Substitutions in a nanobody against a Bacillales receiver domain protein

The target is the cyclic-phosphate processing Receiver domain-containing protein from Bacillales.

Target sequence, possibly a single domain of the protein: MQRCNIFLDDVRPGPDDYIVVKTAEECILLLKTGEPVSHLSLDHDLGSKRKNGFEVILYLLENQHFPDRITIHSANAPEGKKMYQHLLEGKRTGTVPEHVKVTHRPLPLTF

Starting nanobody, numbered sequentially along the chain: EVQLVESGGGVVQPGGSLRLSCAASGFTISDYNLYWYRQAAGIERELIASIKKNGDTKYVDSVKGRFTISRDNSENTMYLQMNSLRAEDTGLYYCAALNFGRGRRSGGNEAYWGQGTLVTVSS

Predicted starting complex, target first:
């Protein structure tokens, strides 16, 4: 089965072979398809008038449909850390399965 | 420019039928899995039907047997035939196209969304 990779960011171009989504809502709608996701990489800051990337974390925890690997790539260090720590708490409590790899790897802003 | 444009929405009585269209421009749908979502007032947008590029279809239980998704790659258009409509089918209907590529050809955005078409089922 072909698995997809998703990159949520309203500014940066995504890596090759990633589906780039620019809003939390769009990201959640992709996840709702039920298609297997290999890697989900999330920014926090998605524009001042939009929901931020934390909404995707809440969706994942509530609906328990996890990618194989989740990266928090936000350059917003305090908010990115909050997203990452929610996922780590989920792993500690068993809400997030052990096989799901969670990393926090901020990316520099590029064009 | 890439677009998905829904059409065919309108007002219909319970038990009636509508056929929605989703016309693509700026890309060809043959390499894409296609989806219909709907959004009723006060509810998050929900996936209701999908058709993969190989033709496989899936439906949520609430529409199964009443709705039929189809694609016509030669017209670059997807359809949703909605029969036996109910009041709870009222909402804004959106199409989407996603390319779950193999990682060898894609360098662009592979998720496209329509603007929605309104379906109202009322007596």

All structures and binding outcomes here are computer predictions, not experimental measurements.

What does Phe100→Leu, in the nanobody's CDR3, do to the starting design?

Result: The substitution is predicted to be neutral. Leucine keeps the ring's contacts with target Cys4 and Glu35 and adds Gln2, while binder Trp113 loses contact with target Leu30. An aromatic ring appears dispensable here. The starting design remains the current lead.

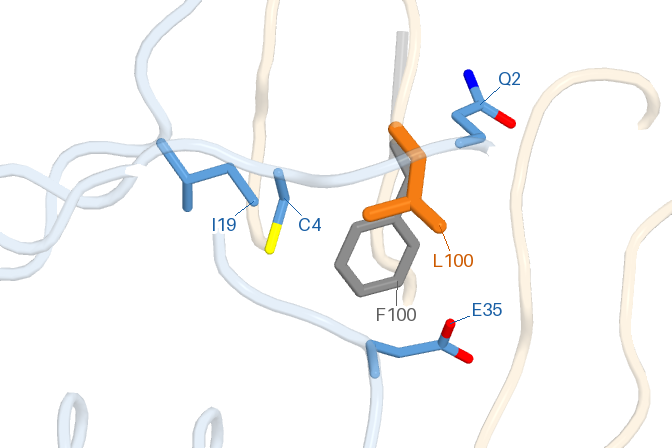
Phe100→Leu near target Gln2, Cys4, Ile19 and Glu35, with the old side chain gray, the new one orange and target residues blue. Only one of the repeated predictions is pictured each time, with dashes for its possible hydrogen bonds; some don't hold up in repeat predictions, and the text doesn't count them.

How does Gly101→Asp, the next position in CDR3, fare?

Result: Predicted binding is about the same. Aspartate, like glycine, only grazes target Gln2. Elsewhere, binder Glu110 settles against target Ile19 and binder Trp113 leaves target Leu30. The substitution is not kept.

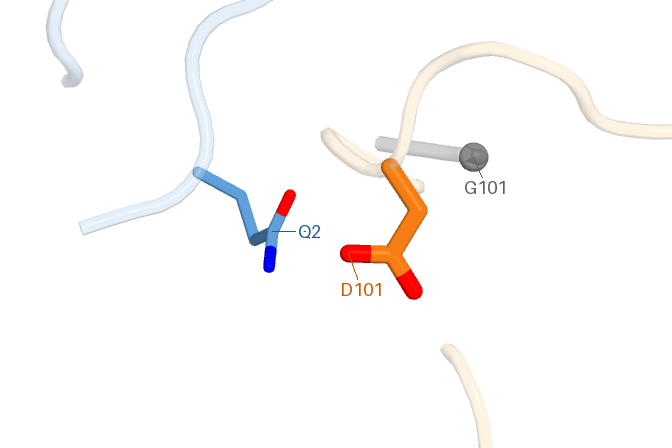
Gly101→Asp beside target Gln2.

What happens when Arg102→Gln removes a positive charge from CDR3?

Result: This variant is expected to bind much as the current lead does, and is set aside. Either side chain merely brushes target Gln2, so there seems to be little interaction to lose.

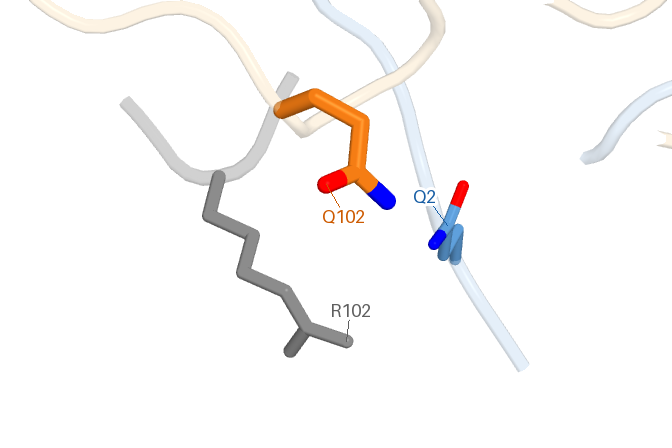
Arg102→Gln beside target Gln2.

What is the effect of Tyr35→His in CDR1?

Result: It is predicted to weaken binding greatly and is dropped. The tyrosine rests against target Thr33, whereas the histidine variant cannot be placed reliably on the target. The smaller, more polar ring may cover that helical surface poorly.

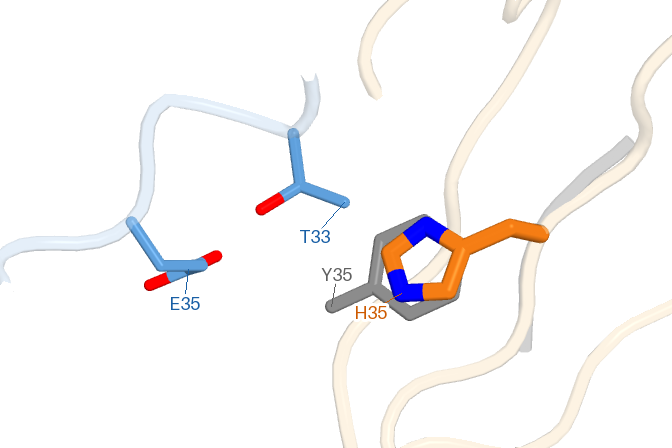
Tyr35→His near target Thr33 and Glu35.

Does Gly101→Ser in CDR3 change the prediction?

Result: It is predicted to be neutral, so the current lead stands. Serine stays at the fringe of target Gln2, as glycine does. As with aspartate, binder Glu110 gains contact with target Ile19 while binder Trp113 loses target Leu30.

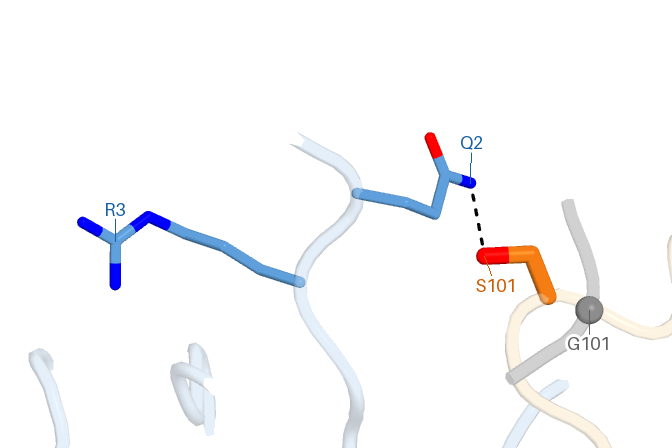
Gly101→Ser near target Gln2 and Arg3.

What comes of Tyr35→His + Phe100→Tyr + Arg102→Leu, spanning CDR1 and CDR3?

Result: The variant is a far poorer predicted binder and is discarded. The original residues meet target Thr33, Cys4, Glu35 and, faintly, Gln2, but no dependable complex emerges after the change. Histidine at binder position 35 could suffice to explain this, given its effect alone.

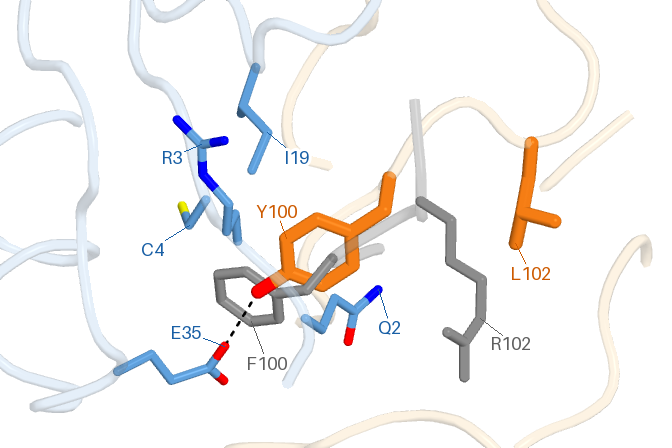
Phe100→Tyr + Arg102→Leu among target Gln2, Arg3, Cys4, Ile19 and Glu35.

How does CDR3 respond to Asn99→Arg + Phe100→Leu + Gly101→Ser?

Result: Predicted binding hardly moves, and none of these is kept. Arg99, like asparagine, only skims target Ile19, and Leu100 again covers target Gln2, Cys4 and Glu35. Position 101 trades a faint contact with target Gln2 for equally faint ones with Arg3 and Asp17, while binder Leu98 reaches target Ile19.

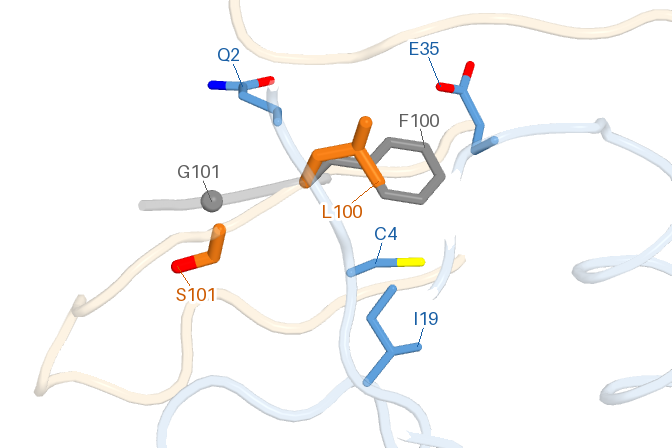
Phe100→Leu + Gly101→Ser near target Gln2, Cys4, Ile19 and Glu35.

What about the shorter side chain of Phe100→Val in CDR3?

Result: The substitution is predicted to be neutral and is not adopted. Valine retains target Glu35 but no longer reaches Cys4, and framework Trp113 loses its hold on target Glu26 and Leu30, hydrogen bond included. The contacts do not explain why these losses cost so little.

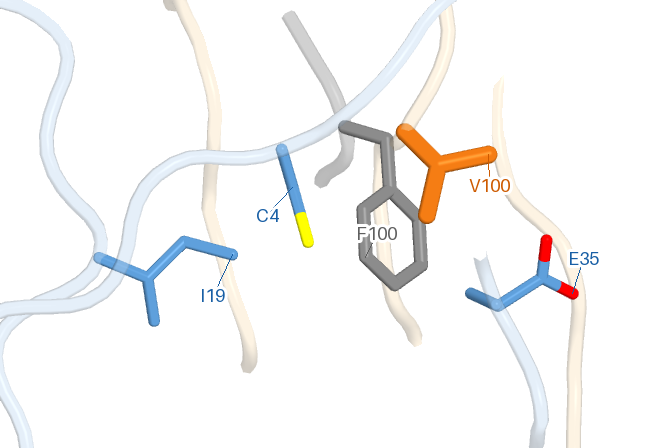
Phe100→Val near target Cys4, Ile19 and Glu35.

What does Asn54→Asp do in CDR2?

Result: Binding is expected to stay about level, leaving the current lead in place. Neither residue makes lasting contact with the target, so the added charge probably lies too far away to matter.

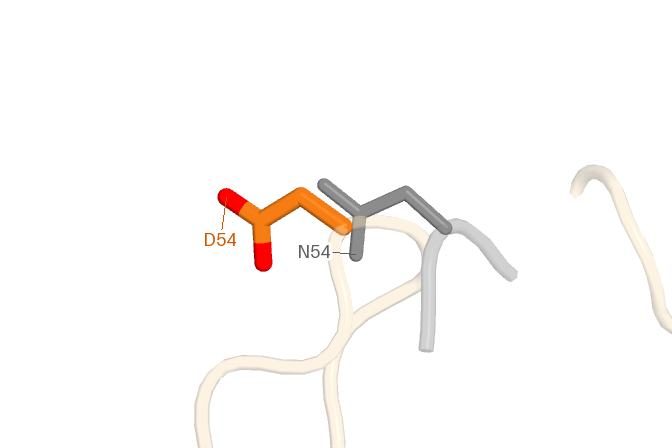
Asn54→Asp, with no target residue close enough to draw.

How does an aliphatic side chain fare in CDR1 with Tyr35→Leu?

Result: It is predicted to be strongly deleterious and is rejected. With the tyrosine that lies on target Thr33 replaced, no trustworthy binding arrangement is found. Hydrophobicity alone apparently cannot stand in for tyrosine's shape or hydroxyl.

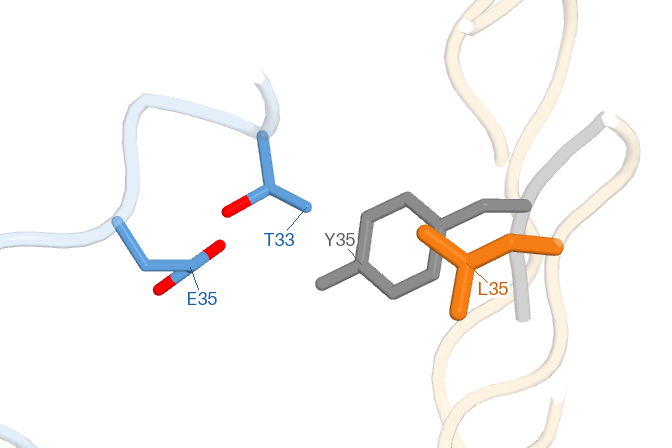
Tyr35→Leu near target Thr33 and Glu35.

What follows from Tyr35→Ser + Phe100→Tyr + Ala111→Val, in CDR1 and CDR3?

Result: This is expected to be a much weaker binder and is not kept. In the current lead, Tyr35 meets target Thr33, Phe100 meets target Cys4 and Glu35, and Ala111 grazes target Ile19, Glu26 and Leu30. The variant's placement is too uncertain to give contacts. Losing Tyr35 is the likeliest cause, though it is not isolated here.

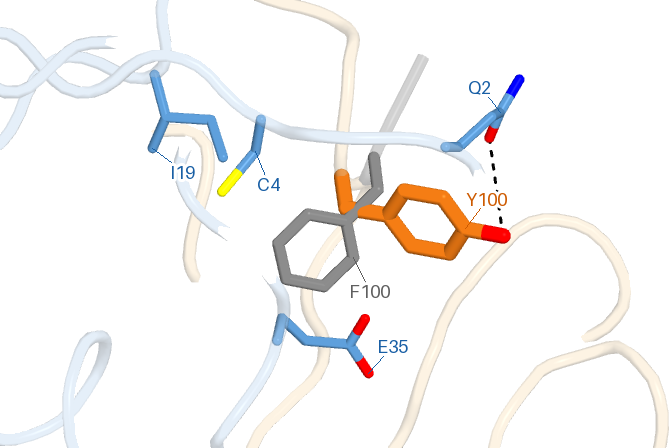
Phe100→Tyr near target Gln2, Cys4, Ile19 and Glu35.

How does the CDR3 combination Phe100→Tyr + Gly101→Asp + Ser106→Asp compare?

Result: It is predicted to weaken binding and is dropped. No reliable complex shows whether Tyr100 keeps the contacts with target Cys4 and Glu35, and Ser106 has no stable contact to lose. Since Asp101 alone is neutral, suspicion falls on the new hydroxyl, on Asp106, or on the combined negative charge near an acidic target loop.

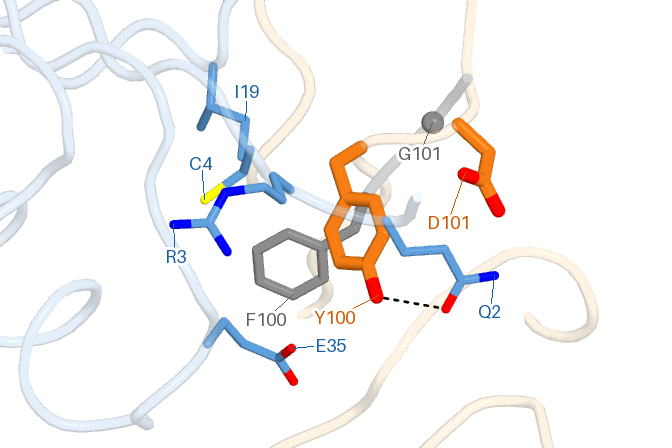
Phe100→Tyr + Gly101→Asp among target Gln2, Arg3, Cys4, Ile19 and Glu35.

What does Tyr35→Trp + Lys52→Val + Gly103→Ala, one substitution in each CDR, produce?

Result: It gives a far poorer predicted binder, and the current lead stands. The changes enlarge the ring beside target Thr33, remove the lysine that forms a salt bridge with target Glu35, and add a methyl near target Asp17. The variant has no convincing placement, and the blame cannot be divided.

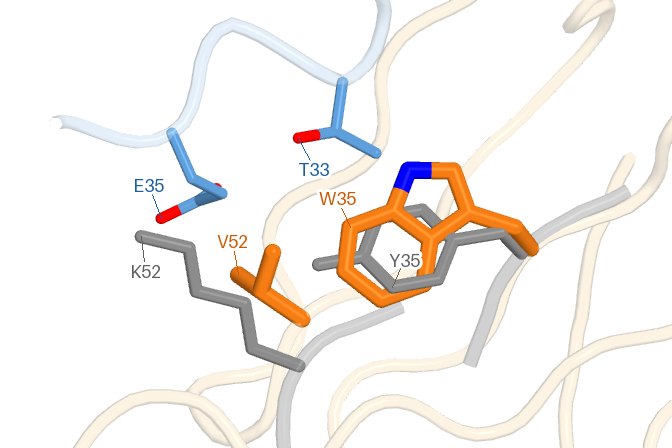
Tyr35→Trp + Lys52→Val near target Thr33 and Glu35.

What happens when Arg102→Glu + Ser106→Lys + Glu110→Arg redistributes charge along CDR3?

Result: The combination is predicted to strengthen binding and becomes the current lead. Arg110 lies against target Ile19, which glutamate only brushes. Position 102 loses its faint contact with target Gln2, and position 106 still has no regular partner. Framework Arg45 gains a salt bridge with target Glu25, and binder Phe100 takes over from Trp113 on target Leu30. A more positive CDR3 may suit the target's Asp16 and Asp17, but no single substitution can be credited.

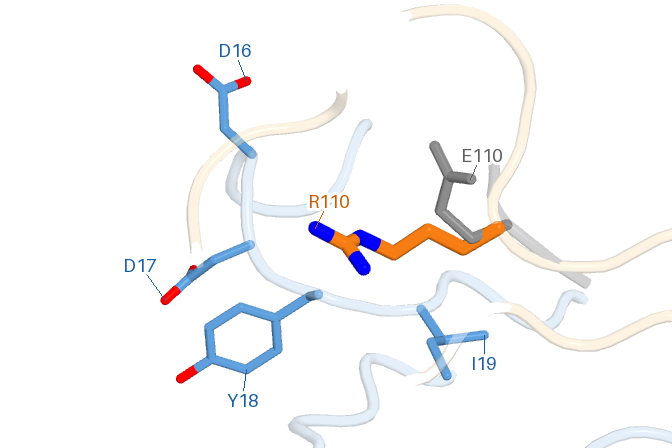
Glu110→Arg near target Asp16, Asp17, Tyr18 and Ile19.

How does Tyr32→Phe + Glu102→Arg + Arg110→Glu, a CDR1 change with two CDR3 reversions, perform?

Result: It is expected to be a weaker binder than the current lead and is set aside. Glu110 slips back to a glancing contact with target Ile19, Arg102 just reaches target Asp17, and position 32 has no consistent contact either way. This fits a useful role for Arg110 without proving one.

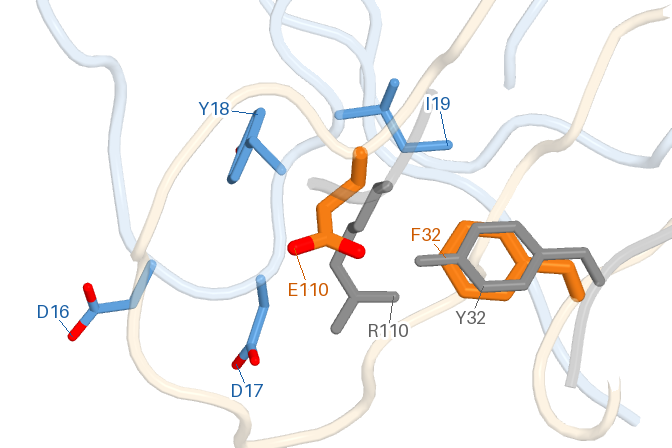
Arg110→Glu + Tyr32→Phe, with target Asp16, Asp17, Tyr18 and Ile19.

What does one extra methylene do in the CDR3 substitution Asn109→Gln?

Result: It is predicted to be beneficial, and this variant becomes the current lead. Asparagine has no stable target contact, whereas Gln109 forms backbone-to-backbone hydrogen bonds with target Tyr18 and Val20. The backbones of binder Arg105 and Gly107 also gain hydrogen bonds to target Asp17 and Asp16, respectively. In exchange, binder Arg45, Phe100 and Arg110 lose their respective contacts with target Glu25, Leu30 and Ile19. Because the new bonds use the main chain, glutamine probably acts indirectly, favoring an extended loop that can pair with the target's strand edge.

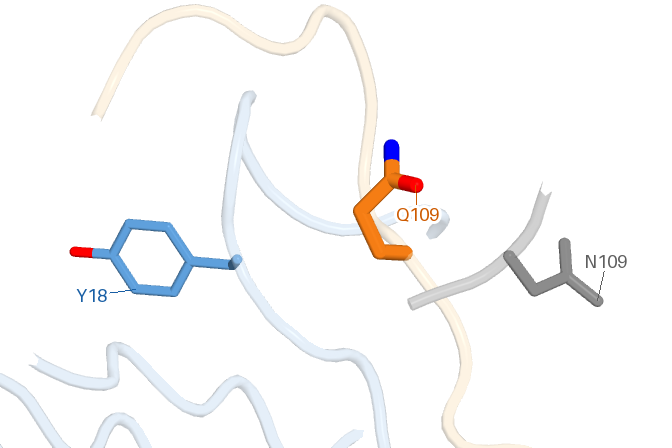
Asn109→Gln beside target Tyr18, with the old binder laid onto the new pose.

What is the effect of Arg104→Met, in the middle of CDR3?

Result: The substitution is predicted to weaken binding, so arginine stays. Arg104 only grazes target Asp17 and methionine makes no lasting contact, but neighboring Gly103 and Arg105 lose their backbone hydrogen bonds to that aspartate. Binder Arg110 regains target Ile19 without making up the difference. The positive charge may help hold CDR3 against the acidic loop.

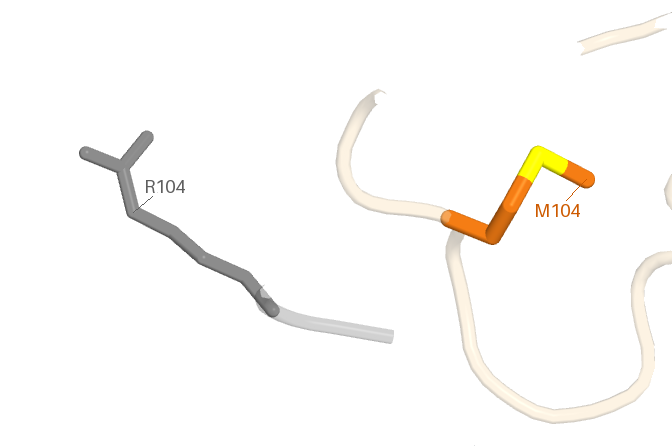
Arg104→Met, with the old binder laid onto the new pose and no target residue close enough to draw.

How does Phe100→Leu + Gly101→Asp + Glu102→Arg fare in this CDR3?

Result: Together they are predicted to be neutral and are not carried forward. Leu100 keeps target Cys4 and Glu35, loses Ile19 and adds a backbone hydrogen bond to Gln2, while Asp101 stays peripheral. Position 102 still lies against target Gln2 but hydrogen bonds to the target's Arg3 backbone instead of Asp17. Binder Leu98 moves from target Leu30 to Ile19, and binder Arg105 loses its backbone pairing with target Asp17. Gains and losses seem to cancel.

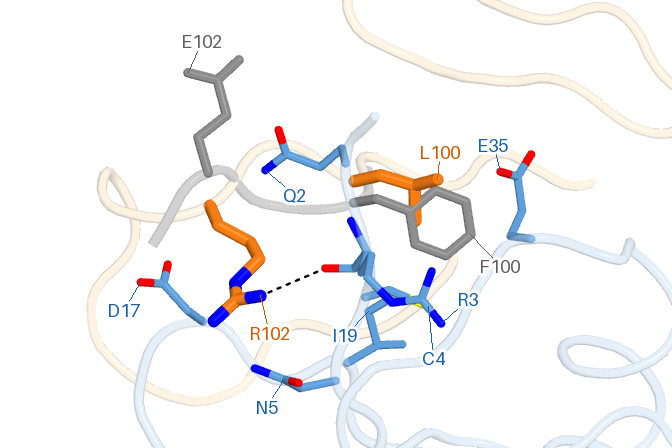
Phe100→Leu + Glu102→Arg among target Gln2, Arg3, Cys4, Asn5, Asp17, Ile19 and Glu35.

The best design overall carries Arg102→Glu + Ser106→Lys + Asn109→Gln + Glu110→Arg. It is a far better predicted binder than the starting nanobody, with an interface modelled at moderate confidence.

Final sequence: EVQLVESGGGVVQPGGSLRLSCAASGFTISDYNLYWYRQAAGIERELIASIKKNGDTKYVDSVKGRFTISRDNSENTMYLQMNSLRAEDTGLYYCAALNFGEGRRKGGQRAYWGQGTLVTVSS

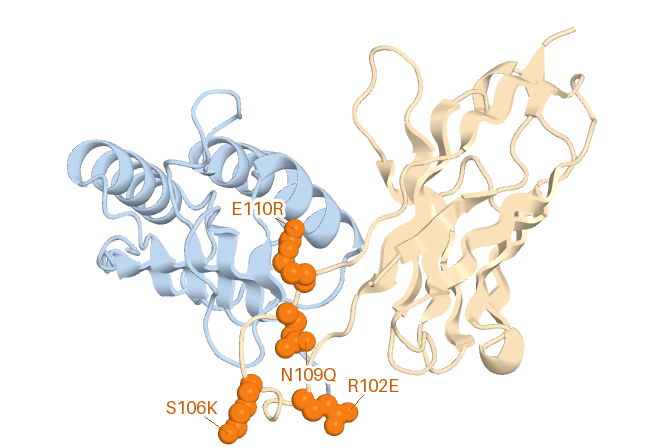
The whole final complex, with the target pale blue, the binder pale orange and side chains that differ from the start as orange spheres.

The predictions favor a binder that engages two target surfaces. Around the target helix, they favor tyrosine at binder position 35, which in the final model rests on target Thr33 and hydrogen bonds to target Glu35, the salt-bridge partner of binder Lys52. Binder Tyr37, Arg45, Leu98 and Trp113 cover target Leu29 and Leu30, although no variant tests those positions.

Along the target's acidic loop and adjoining strand, from Pro15 to Val20, the predictions favor a positively charged CDR3 that pairs through its backbone. That means glutamine at 109, arginine at 104 and probably arginine at 110, which ends up in a salt bridge with target Glu26. Binder position 100 accepts phenylalanine, leucine or valine, and positions 54, 101 and 102 tolerate some polar substitutions.

The main thing to avoid is replacing binder Tyr35, since every variant lacking it is predicted to bind far more weakly. The predictions also disfavor methionine at 104 and, less certainly, tyrosine at 100 or acidic residues at 106 and 110, which are tested only in combinations.